Student: What makes this patch of the RelE toxin from the Parcubacteria group hard to bind?

Tutor: It mixes two demands. Its helices present positive charges (Arg95, Lys99, Arg102, Arg103) around greasy Phe98, while its strands and loops offer nearly bare glycines (Gly48 to Gly50) and a second greasy spot at Phe52 and Phe68. A binder needs negative charge for the first part and close-fitting surface for the rest. Every structure and every binding effect we discuss is a model's prediction, not a laboratory result.

Student: Here are the sequences, with residues counted straight along each chain.
Target: MEIVFSNARAQKFFENIDKHIRPRVVRGLELLERYGNALGMPHSKALGGGLFELRIIGITHIRFVYAFSRNRIFILHIFHKKTVRIAQHDIAYARAQFKAWRRGIA
Starting antibody, heavy and light variable domains: VH: EVQLVESGAEVKKPGSSVKVSCKASGGSFSNGAYTWVRQAPGQGLEWVGGFLPIAGLGNYAQKFQGRVTITADESTSTAYMELTSLTSEDTAVYYCARSENPFGGWFDPWGQGTLVTVSS VL: DIQLTQSPSSLSASVGDRVTITCQASQDIWDSLNWYQQKPGKAPNLLIYDADELHTGVPSRFRGSGSGTDFTFTISSLQPEDIATYYCQQWYDNPPTFGQGTRLEIK

A model of the two together, with the target as the first chain:
């Protein structure tokens, strides 16, 4: 399944990821692209409302929130995680990005 | 615009199986997920399961696990739902629908429905 | 599974009336709720998605609102062609589930 960055903020975050961790981030995205909706724990966790958290092995401080729409995977939000759980404001941001994109295809 | 046309009504005996079809036309078949929702006579709507053709994987309601399989044939733009070990409680209209994603979202469009009657 | 409870189960109203139907979820589902119209003998038809977004081609007399656990569907001025059963549907968590339906008739 093709991966698309849904907005410029997510794209820029990805482009600026530290070179020392980038190979592992790229590997995590390759797993997501290859397995799609079959990707499960420990790599993926459902967040509700069609949102999923991508977890990169060996990287605990960066999280991706993504969703499926049609035959593609949308990276909605990438952020620095400061606690074990994703902050509600980061989930809310990702949900708003997904809603905005879905309005454009409705 | 995509249109979904389902196979005709079926009468089945308890313990048998049914396979219903859902043919997509007027648009891209591979652009979305296909789902089944059923409605028993005089009752509400119940999600049975969904299938994403590109990934080849189904997602089914727990009560149907082991009895239902949803598949697709991209060459004919047709999705299929097979339900096994039928009982009278399976008597319903079976609607196919295109779903926004493999986990549901909104359902649009819908087929006209296939009535499956299970009786002796 | 997330349970959706619609109120009322049925109602009768006159042409031109404001009609209100509610849907209550058994847990917080944010705005992951859709509304469908099903006319007698027909498949359901999407009216409103994500609680308050009007689907393309749906008349503006239809409106949805709410978030969390409490949702409202309103027809501002009932028309004869609005005779149908209305369903809410959540997709916050798997499996997607529907409300029991509200049958609307013209008095």
């Amino acid at each position: 399944m093709e991966i698309v960055f849904s907005n410029a903020r997510a794209q820029k975050f990805f482009e600026n990821i530290d070179k020392h961790i980038r190979p592992r981030v790229v590997r995590g995205l390759e797993l997501l692209e290859r397995y799609g909706n079959a990707l499960g724990m420990p790599h993926s966790k459902a967040l509700g409302g069609g949102l999923f958290e991508l977890r990169i092995i060996g990287i605990t401080h960066i999280r991706f929130v993504y969703a499926f729409s049609r035959n593609r995977i949308f990276i909605l939000h990438i952020f620095h995680k400061k606690t074990v759980r994703i902050a509600q404001h980061d989930i809310a941001y990702a949900r708003a990005q997904f809603k905005a994109w879905r309005r454009g295809i409705a | 615009e995509v249109q979904l046309v389902e196979s005709g009504a079926e009468v089945k005996k308890p313990g048998s199986s049914v396979k219903v079809s859902c043919k997509a036309s007027g648009g891209s078949f591979s652009n979305g997920a296909y789902t089944w929702v059923r409605q028993a006579p005089g009752q509400g709507l119940e999600w049975v399961g969904g299938f994403l053709p590109i990934a080849g994987l189904g997602n089914y309601a727990q009560k149907f696990q082991g009895r239902v399989t949803i598949t697709a044939d991209e060459s004919t733009s047709t999705a299929y739902m097979e339900l096994t070990s039928l009982t009278s409680e399976d008597t319903a209209v079976y609607y196919c629908a295109r779903s926004e994603n493999p986990f549901g979202g909104w359902f649009d469009p819908w087929g006209q429905g296939t009535l499956v009657t299970v009786s002796s | 599974d997330i349970q959706l409870t619609q109120s009322p189960s049925s109602l009768s109203a006159s042409v031109g009336d404001r009609v209100t139907i509610t849907c209550q979820a058994s847990q917080d589902i944010w705005d992951s709720l859709n509304w469908y119209q099903q006319k007698p003998g027909k498949a359901p038809n999407l009216l409103i998605y994500d609680a308050d977004e009007l689907h393309t081609g749906v008349p503006s007399r239809f409106r949805g609102s709410g978030s969390g656990t409490d949702f409202t569907f309103t027809i501002s001025s009932l028309q004869p062609e609005d005779i149908a059963t209305y369903y809410c549907q959540q997709w916050y968590d798997n499996p997607p589930t529907f409300g029991q339906g509200t049958r609307l008739e013209i008095k």
First design: light tryptophan 30 to glutamate and light tyrosine 92 to serine. Trp30 packs against target Arg95. Tyr92 lies on Gly48 and Gly49, with a backbone-to-backbone hydrogen bond to Gly49. What happens?

Tutor: The pair is predicted to impair binding, so the starting antibody remains the parent. Neither new residue gets a reliable placement. Glutamate could suit Arg95 by charge, so the likelier cost is the lost aromatic surface.

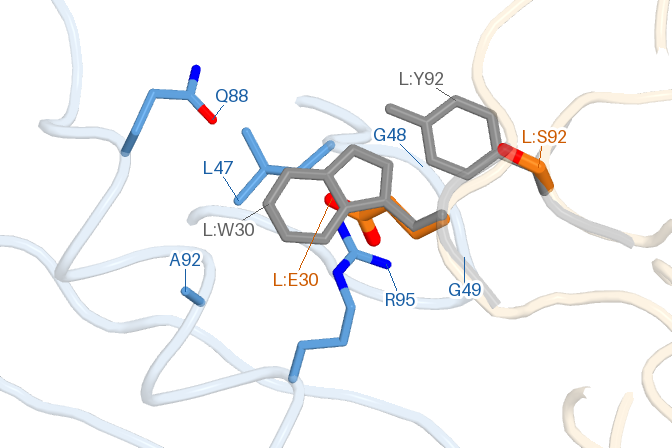
Light Trp30 to Glu and Tyr92 to Ser near target Gly48, Gly49 and Arg95, with the old side chains gray, the new ones orange and the target blue. Throughout, dashed lines are the polar contacts of just the one model drawn; the text counts only contacts that most of the models share.

Student: Next, light aspartate 31 to proline and light serine 32 to threonine. Asp31 forms a salt bridge with target Lys99; Ser32 only grazes Gly49 and Arg95.

Tutor: This design is predicted to bind more weakly, and the parent is kept. The model places neither new residue with confidence. Proline has no charge to offer Lys99, which probably matters, though the two substitutions aren't separated.

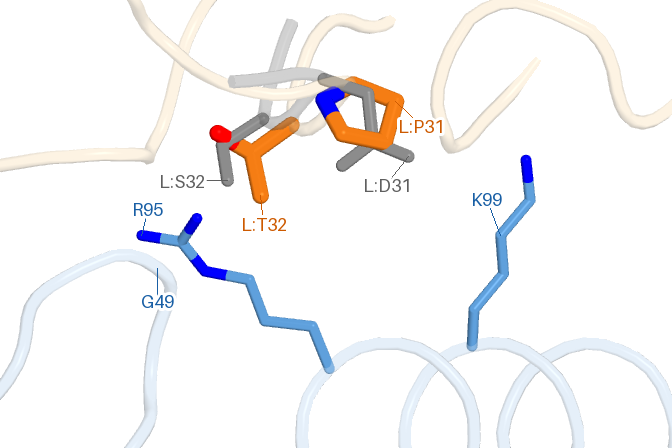
Light Asp31 to Pro and Ser32 to Thr beside target Gly49, Arg95 and Lys99.

Student: On the heavy chain, leucine 52 to isoleucine and glycine 56 to valine. Leu52 rests on target Met1, and Gly56 has no steady contact.

Tutor: Together they are predicted to improve binding, and this becomes the parent. Ile52 keeps Met1 and adds Asn71, while heavy Asn31 trades its packing on Arg70 for a hydrogen bond to Asn71. Val56 still touches nothing steadily. The branched isoleucine may simply fit better here.

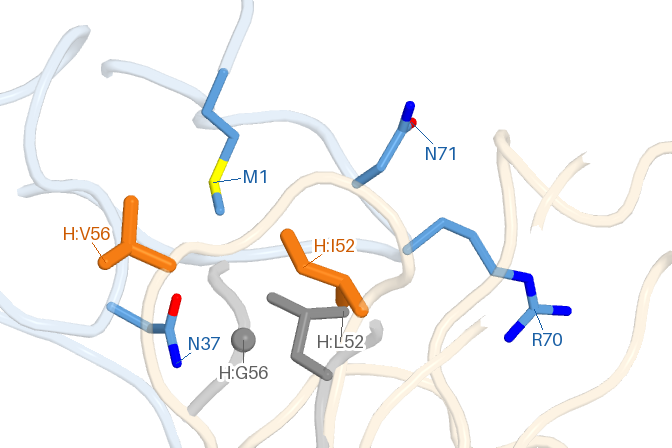
Heavy Leu52 to Ile and Gly56 to Val near target Met1, Arg70 and Asn71.

Student: Now heavy isoleucine 54 to lysine with light tyrosine 92 to methionine. Ile54 just brushes target Asn71; Tyr92 has the glycine contacts described earlier.

Tutor: The pair is predicted to bind more tightly and is carried forward. Lys54 still only brushes Asn71. Met92 packs on Gly48 and keeps the backbone bond to Gly49, and light Trp30 now reaches Gly48, Gly49 and Ile91. A slimmer, still greasy side chain at 92 may make that room, but the gain belongs to the pair.

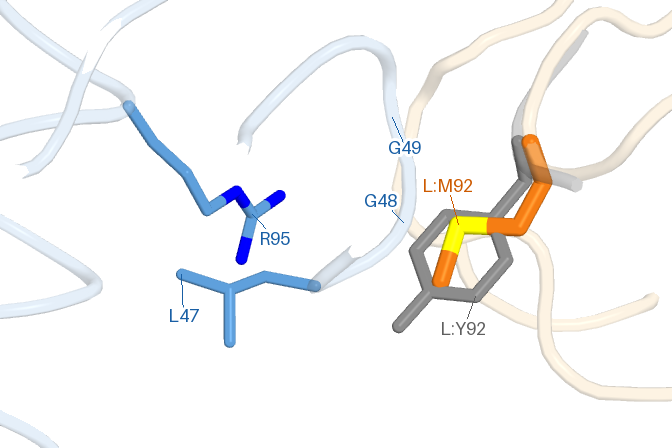
Light Tyr92 to Met over target Gly48 and Gly49.

Student: What about heavy serine 30 to valine and light tyrosine 49 to glutamine? The backbone of Ser30 hydrogen-bonds to target Asn71, and Tyr49 packs on Arg103 and Ala106.

Tutor: Binding is predicted to be much weaker, so the parent stands. Neither replacement is confidently placed. Glutamine lacks tyrosine's aromatic ring, a plausible part of the loss, but the valine can't be ruled out.

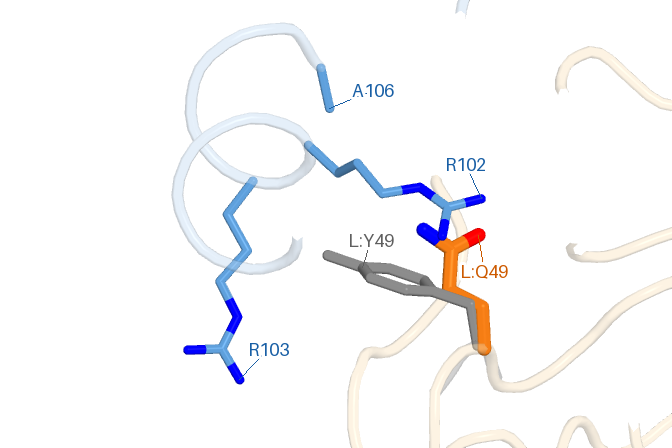
Light Tyr49 to Gln near target Arg102, Arg103 and Ala106.

Student: Then heavy glutamate 100 to tryptophan and heavy tryptophan 106 to tyrosine. Glu100 pairs with target Arg70 backbone to backbone, and its side chain forms a salt bridge with Arg102. Trp106 packs on Arg102, Ile105 and Ala106.

Tutor: This one is predicted to impair binding severely, and the parent is unchanged. The model finds no dependable position for either residue. Tryptophan at 100 gives up the negative charge facing Arg102, which likely hurts; tyrosine's share is unknown.

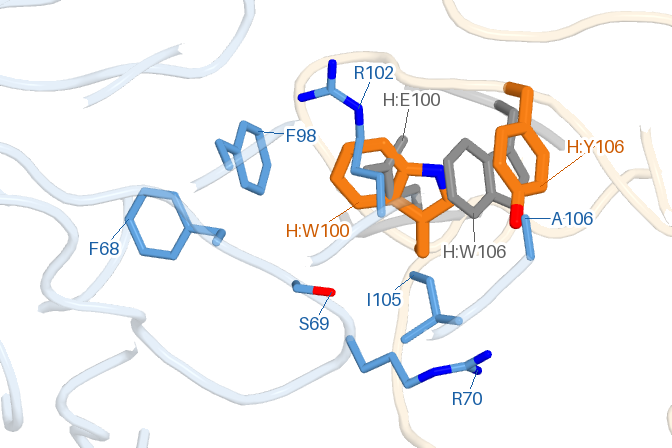
Heavy Glu100 to Trp and Trp106 to Tyr around target Arg70, Arg102 and Ala106.

Student: A single substitution: heavy leucine 57 to glycine. Leu57 makes only light contact with target Asn37 and Ala38.

Tutor: Predicted binding is about the same, and the parent is kept. Gly57 still grazes Asn37, though light Tyr49 and Glu53 lose some packing on Arg103 and Lys99. Leu57 probably had little contact to lose.

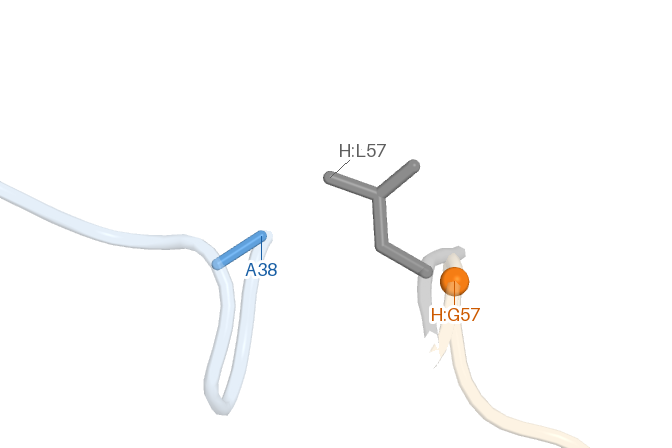
Heavy Leu57 to Gly beside target Ala38.

Student: Heavy asparagine 31 to aspartate, alone. Asn31 shares a backbone-to-backbone hydrogen bond with target Asn71.

Tutor: That is predicted to bind more tightly, and it becomes the parent. Asp31 still hydrogen-bonds to Asn71, though Ile52 lets go of Met1 and heavy Pro102 of Asn37. The contacts don't clearly explain the gain; a negative charge in Arg70's neighborhood may help.

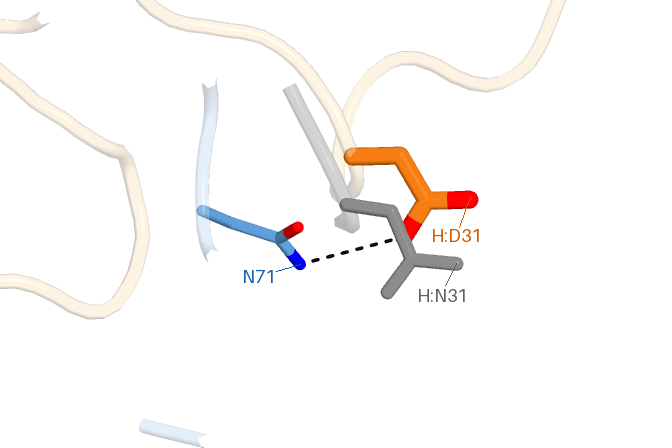
Heavy Asn31 to Asp next to target Asn71.

Student: Suppose that aspartate 31 becomes glutamate, with heavy glycine 32 to lysine. Asp31 holds target Asn71, and Gly32 lightly touches Arg70.

Tutor: The design is predicted to bind far more weakly, and the parent remains. Neither side chain settles in the model. Lysine brings positive charge towards Arg70, a likely source of repulsion, but the longer acid could also contribute.

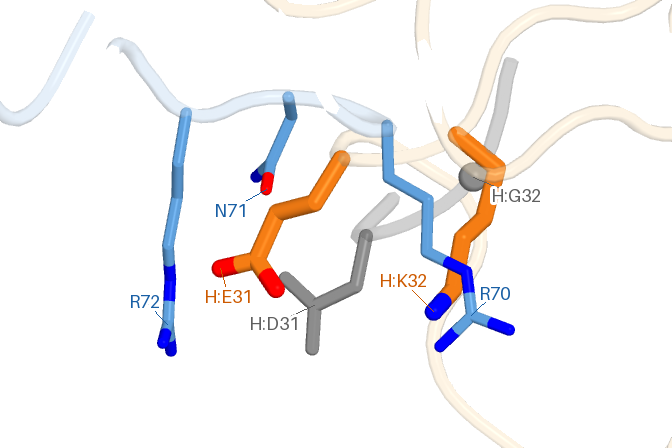
Heavy Asp31 to Glu and Gly32 to Lys near target Arg70 and Asn71.

Student: Heavy serine 30 to leucine and heavy asparagine 101 to histidine? Ser30 has its backbone bond to target Asn71, and Asn101 packs on Phe68.

Tutor: Predicted binding drops sharply, so the parent stays. Leu30 merely skims Asn71. His101 leaves Phe68, packs on Gly50 and Phe98, and its side chain hydrogen-bonds to the backbone of Gly50. Since several contacts are gained as others vanish, they don't explain the size of the loss.

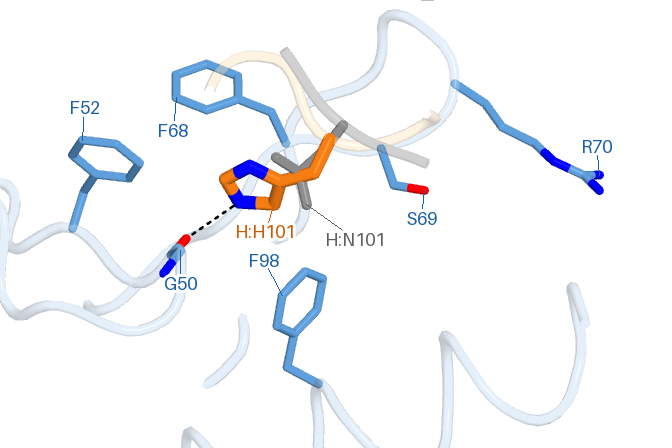
Heavy Asn101 to His among target Gly50, Phe68 and Phe98.

Student: On the light chain, tyrosine 49 to arginine and aspartate 50 to arginine. Tyr49 packs on target Ala106, and Asp50 has a salt bridge with Arg102.

Tutor: A large loss of binding is predicted, and the parent is retained. Neither arginine finds a trustworthy pose. Two positive charges now face a surface already rich in them, so repulsion is the probable reason.

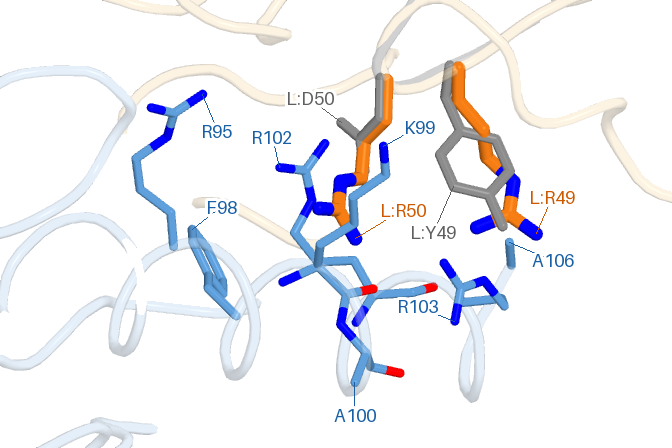
Light Tyr49 to Arg and Asp50 to Arg facing target Arg102, Arg103 and Ala106.

Student: Heavy leucine 57 to glutamine and heavy glutamate 100 to proline? Leu57 still only grazes target Asn37 and Ala38. Glu100 hydrogen-bonds to Ser69, pairs with Arg70 through the backbone and packs on Arg102.

Tutor: This is predicted to impair binding greatly; the parent doesn't change. Both new residues are poorly defined in the model. Position 57 tolerated glycine, so suspicion falls on proline, which lacks glutamate's charge, but the pair doesn't prove it.

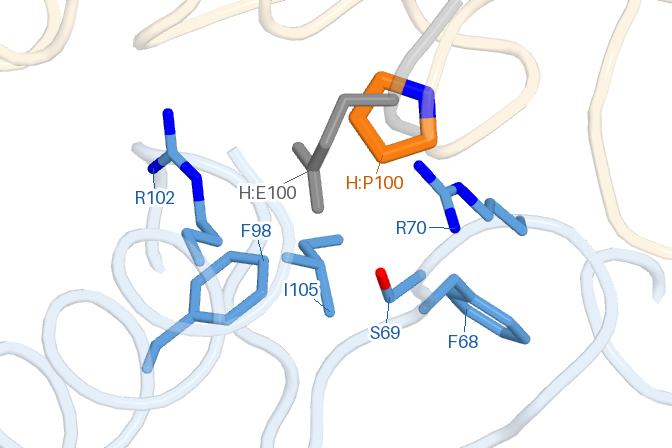
Heavy Glu100 to Pro near target Ser69, Arg70 and Arg102.

Student: Light tryptophan 91 to histidine, by itself. Trp91 packs on target Gly49, Gly50, Phe98 and Arg102.

Tutor: The design is predicted to bind much more weakly, and the parent is kept. His91 has no secure placement. Histidine is smaller and more polar, so it probably can't cover the glycines and Phe98 as tryptophan does.

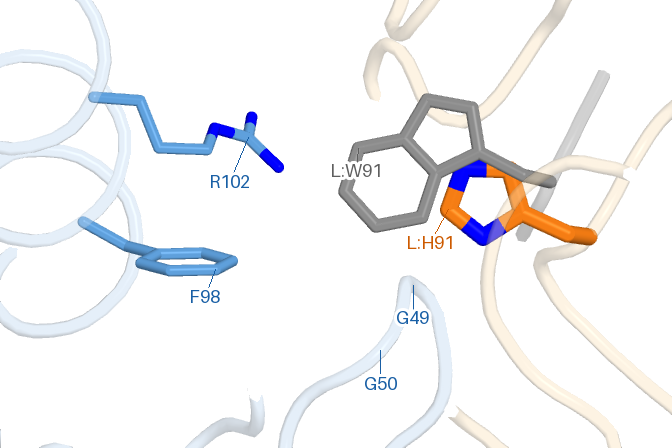
Light Trp91 to His over target Gly49, Gly50, Phe98 and Arg102.

Student: Heavy phenylalanine 51 to proline, also alone. Phe51 has no steady target contact.

Tutor: No real change in binding is predicted, so the parent stays, with Phe51. Pro51 doesn't touch the target either. Asp31 gains packing on Arg70, while other contacts slip, including the backbone pairing of Glu100 with Arg70. These shifts may roughly cancel.

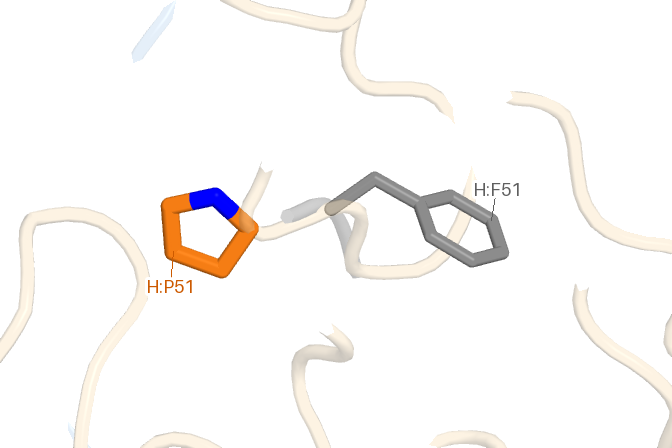
Heavy Phe51 to Pro, with no target residue close enough to be drawn.

Student: And that same proline with heavy phenylalanine 103 to glycine? Phe103 packs on target Asn37, Phe52 and Phe68.

Tutor: The combination is predicted to improve binding, and both substitutions enter the parent. Gly103 makes no steady contact, but Lys54 gains a backbone-to-backbone bond with Asn37 and packs on Ala38. Removing the bulky ring may let that loop come closer. Proline alone was neutral, which points to glycine, though it was never tried without the proline.

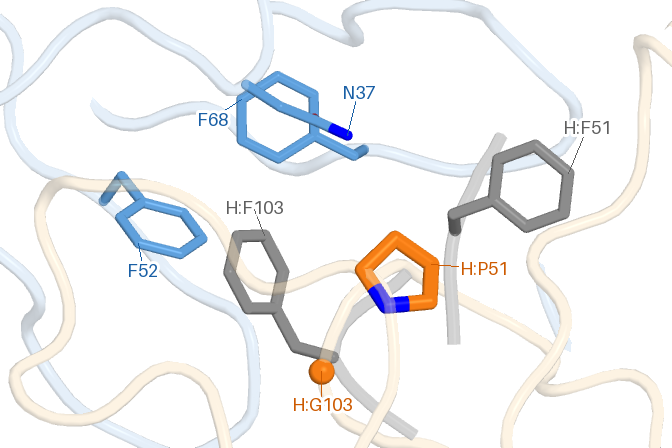
Heavy Phe51 to Pro and Phe103 to Gly near target Asn37, Phe52 and Phe68.

Student: Light serine 32 to glycine, where Ser32 barely meets target Gly49?

Tutor: It is predicted to impair binding strongly, and the parent holds. Gly32 isn't confidently positioned. So slight a contact can't account for this; added loop flexibility is one possibility.

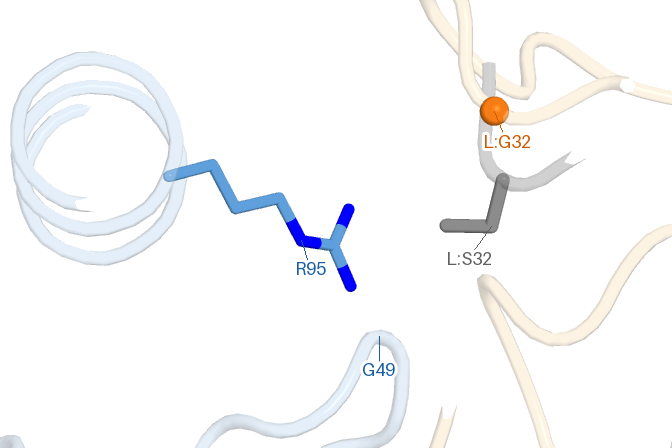
Light Ser32 to Gly near target Gly49 and Arg95.

Student: Heavy serine 99 to glycine, where the serine has no steady contact?

Tutor: Predicted binding is essentially level, and the parent keeps its serine. Gly99 only brushes target Arg70, so little seems to be at stake.

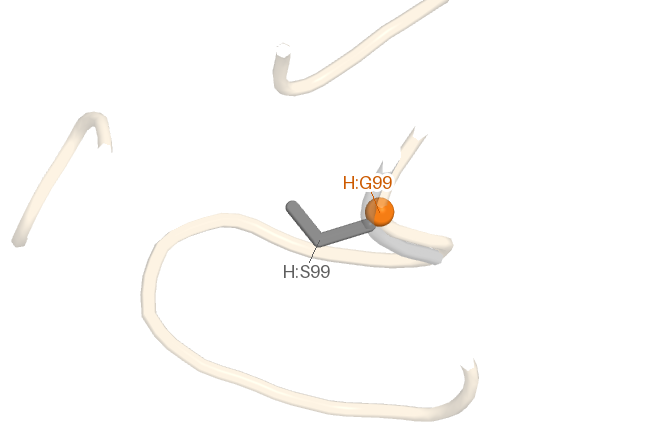
Heavy Ser99 to Gly, with no target residue close enough to be drawn.

Student: Heavy arginine 98 to glutamate and heavy tryptophan 106 to serine. Arg98 sits near target Arg70, like charge by like charge, and Trp106 packs on Arg102, Ile105 and Ala106.

Tutor: The pair is predicted to bind far more weakly, leaving the parent in place. Glu98 does form a salt bridge with Arg70, but Ser106 has no steady contact and Tyr49 loses Ala106. The missing tryptophan surface probably outweighs the new charge pair.

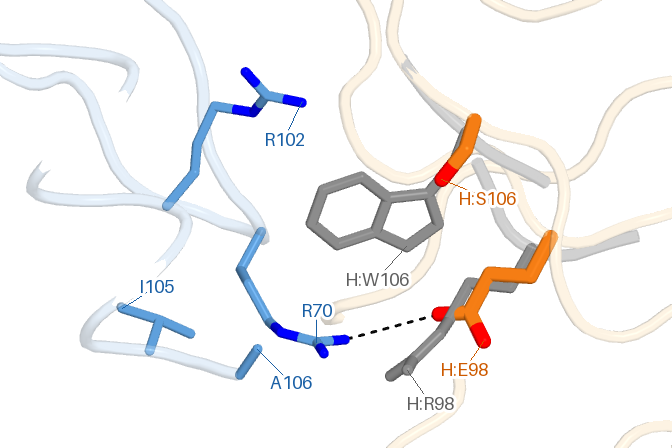
Heavy Arg98 to Glu and Trp106 to Ser near target Arg70, Arg102, Ile105 and Ala106.

Student: Which design stands as the best, and what does this target want?

Tutor: The best is the parent carrying heavy Asp31, Pro51, Ile52, Lys54, Val56 and Gly103 with light Met92. It is predicted to bind far more tightly than the starting antibody.
Best design, heavy and light variable domains: VH: EVQLVESGAEVKKPGSSVKVSCKASGGSFSDGAYTWVRQAPGQGLEWVGGPIPKAVLGNYAQKFQGRVTITADESTSTAYMELTSLTSEDTAVYYCARSENPGGGWFDPWGQGTLVTVSS VL: DIQLTQSPSSLSASVGDRVTITCQASQDIWDSLNWYQQKPGKAPNLLIYDADELHTGVPSRFRGSGSGTDFTFTISSLQPEDIATYYCQQWMDNPPTFGQGTRLEIK

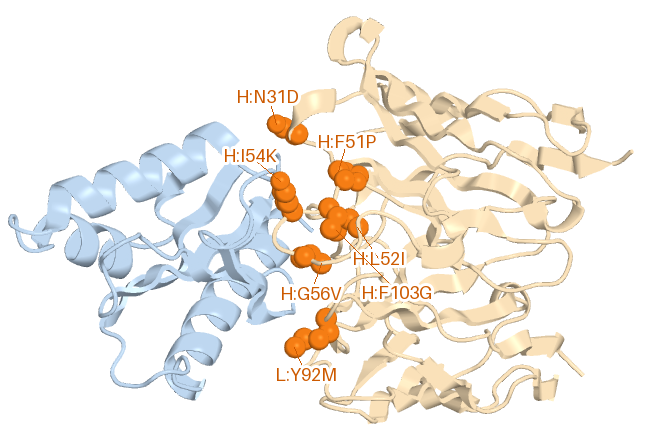
The whole final complex, with the target pale blue, the antibody pale orange and the side chains changed from the start as orange spheres.

Tutor: The predictions favor three things. First, acids facing the basic helices: light Asp50 meets Arg102, light Asp31 meets Arg95 and Lys99, light Glu53 meets Arg103, and heavy Glu100 lies against Arg102. Avoid adding positive charge there.

Second, broad aromatic surface: light Trp91 over Gly49 and Phe98, and, with less certainty because their substitutions came in pairs, heavy Trp106, light Trp30 and light Tyr49. At light 92, methionine does well over Gly48, while serine came with a loss.

Third, a close fit for the heavy chain's second loop, where Pro53, Ala55 and Val56 cover Phe52 and Lys54 pairs with Asn37. A small residue at heavy 103 seems to help. Heavy 31 favors aspartate over asparagine; glutamate was tested only beside a lysine. Keep light Ser32, even though its contacts don't show why. Heavy 57 and 99 accept glycine, so they offer little to gain.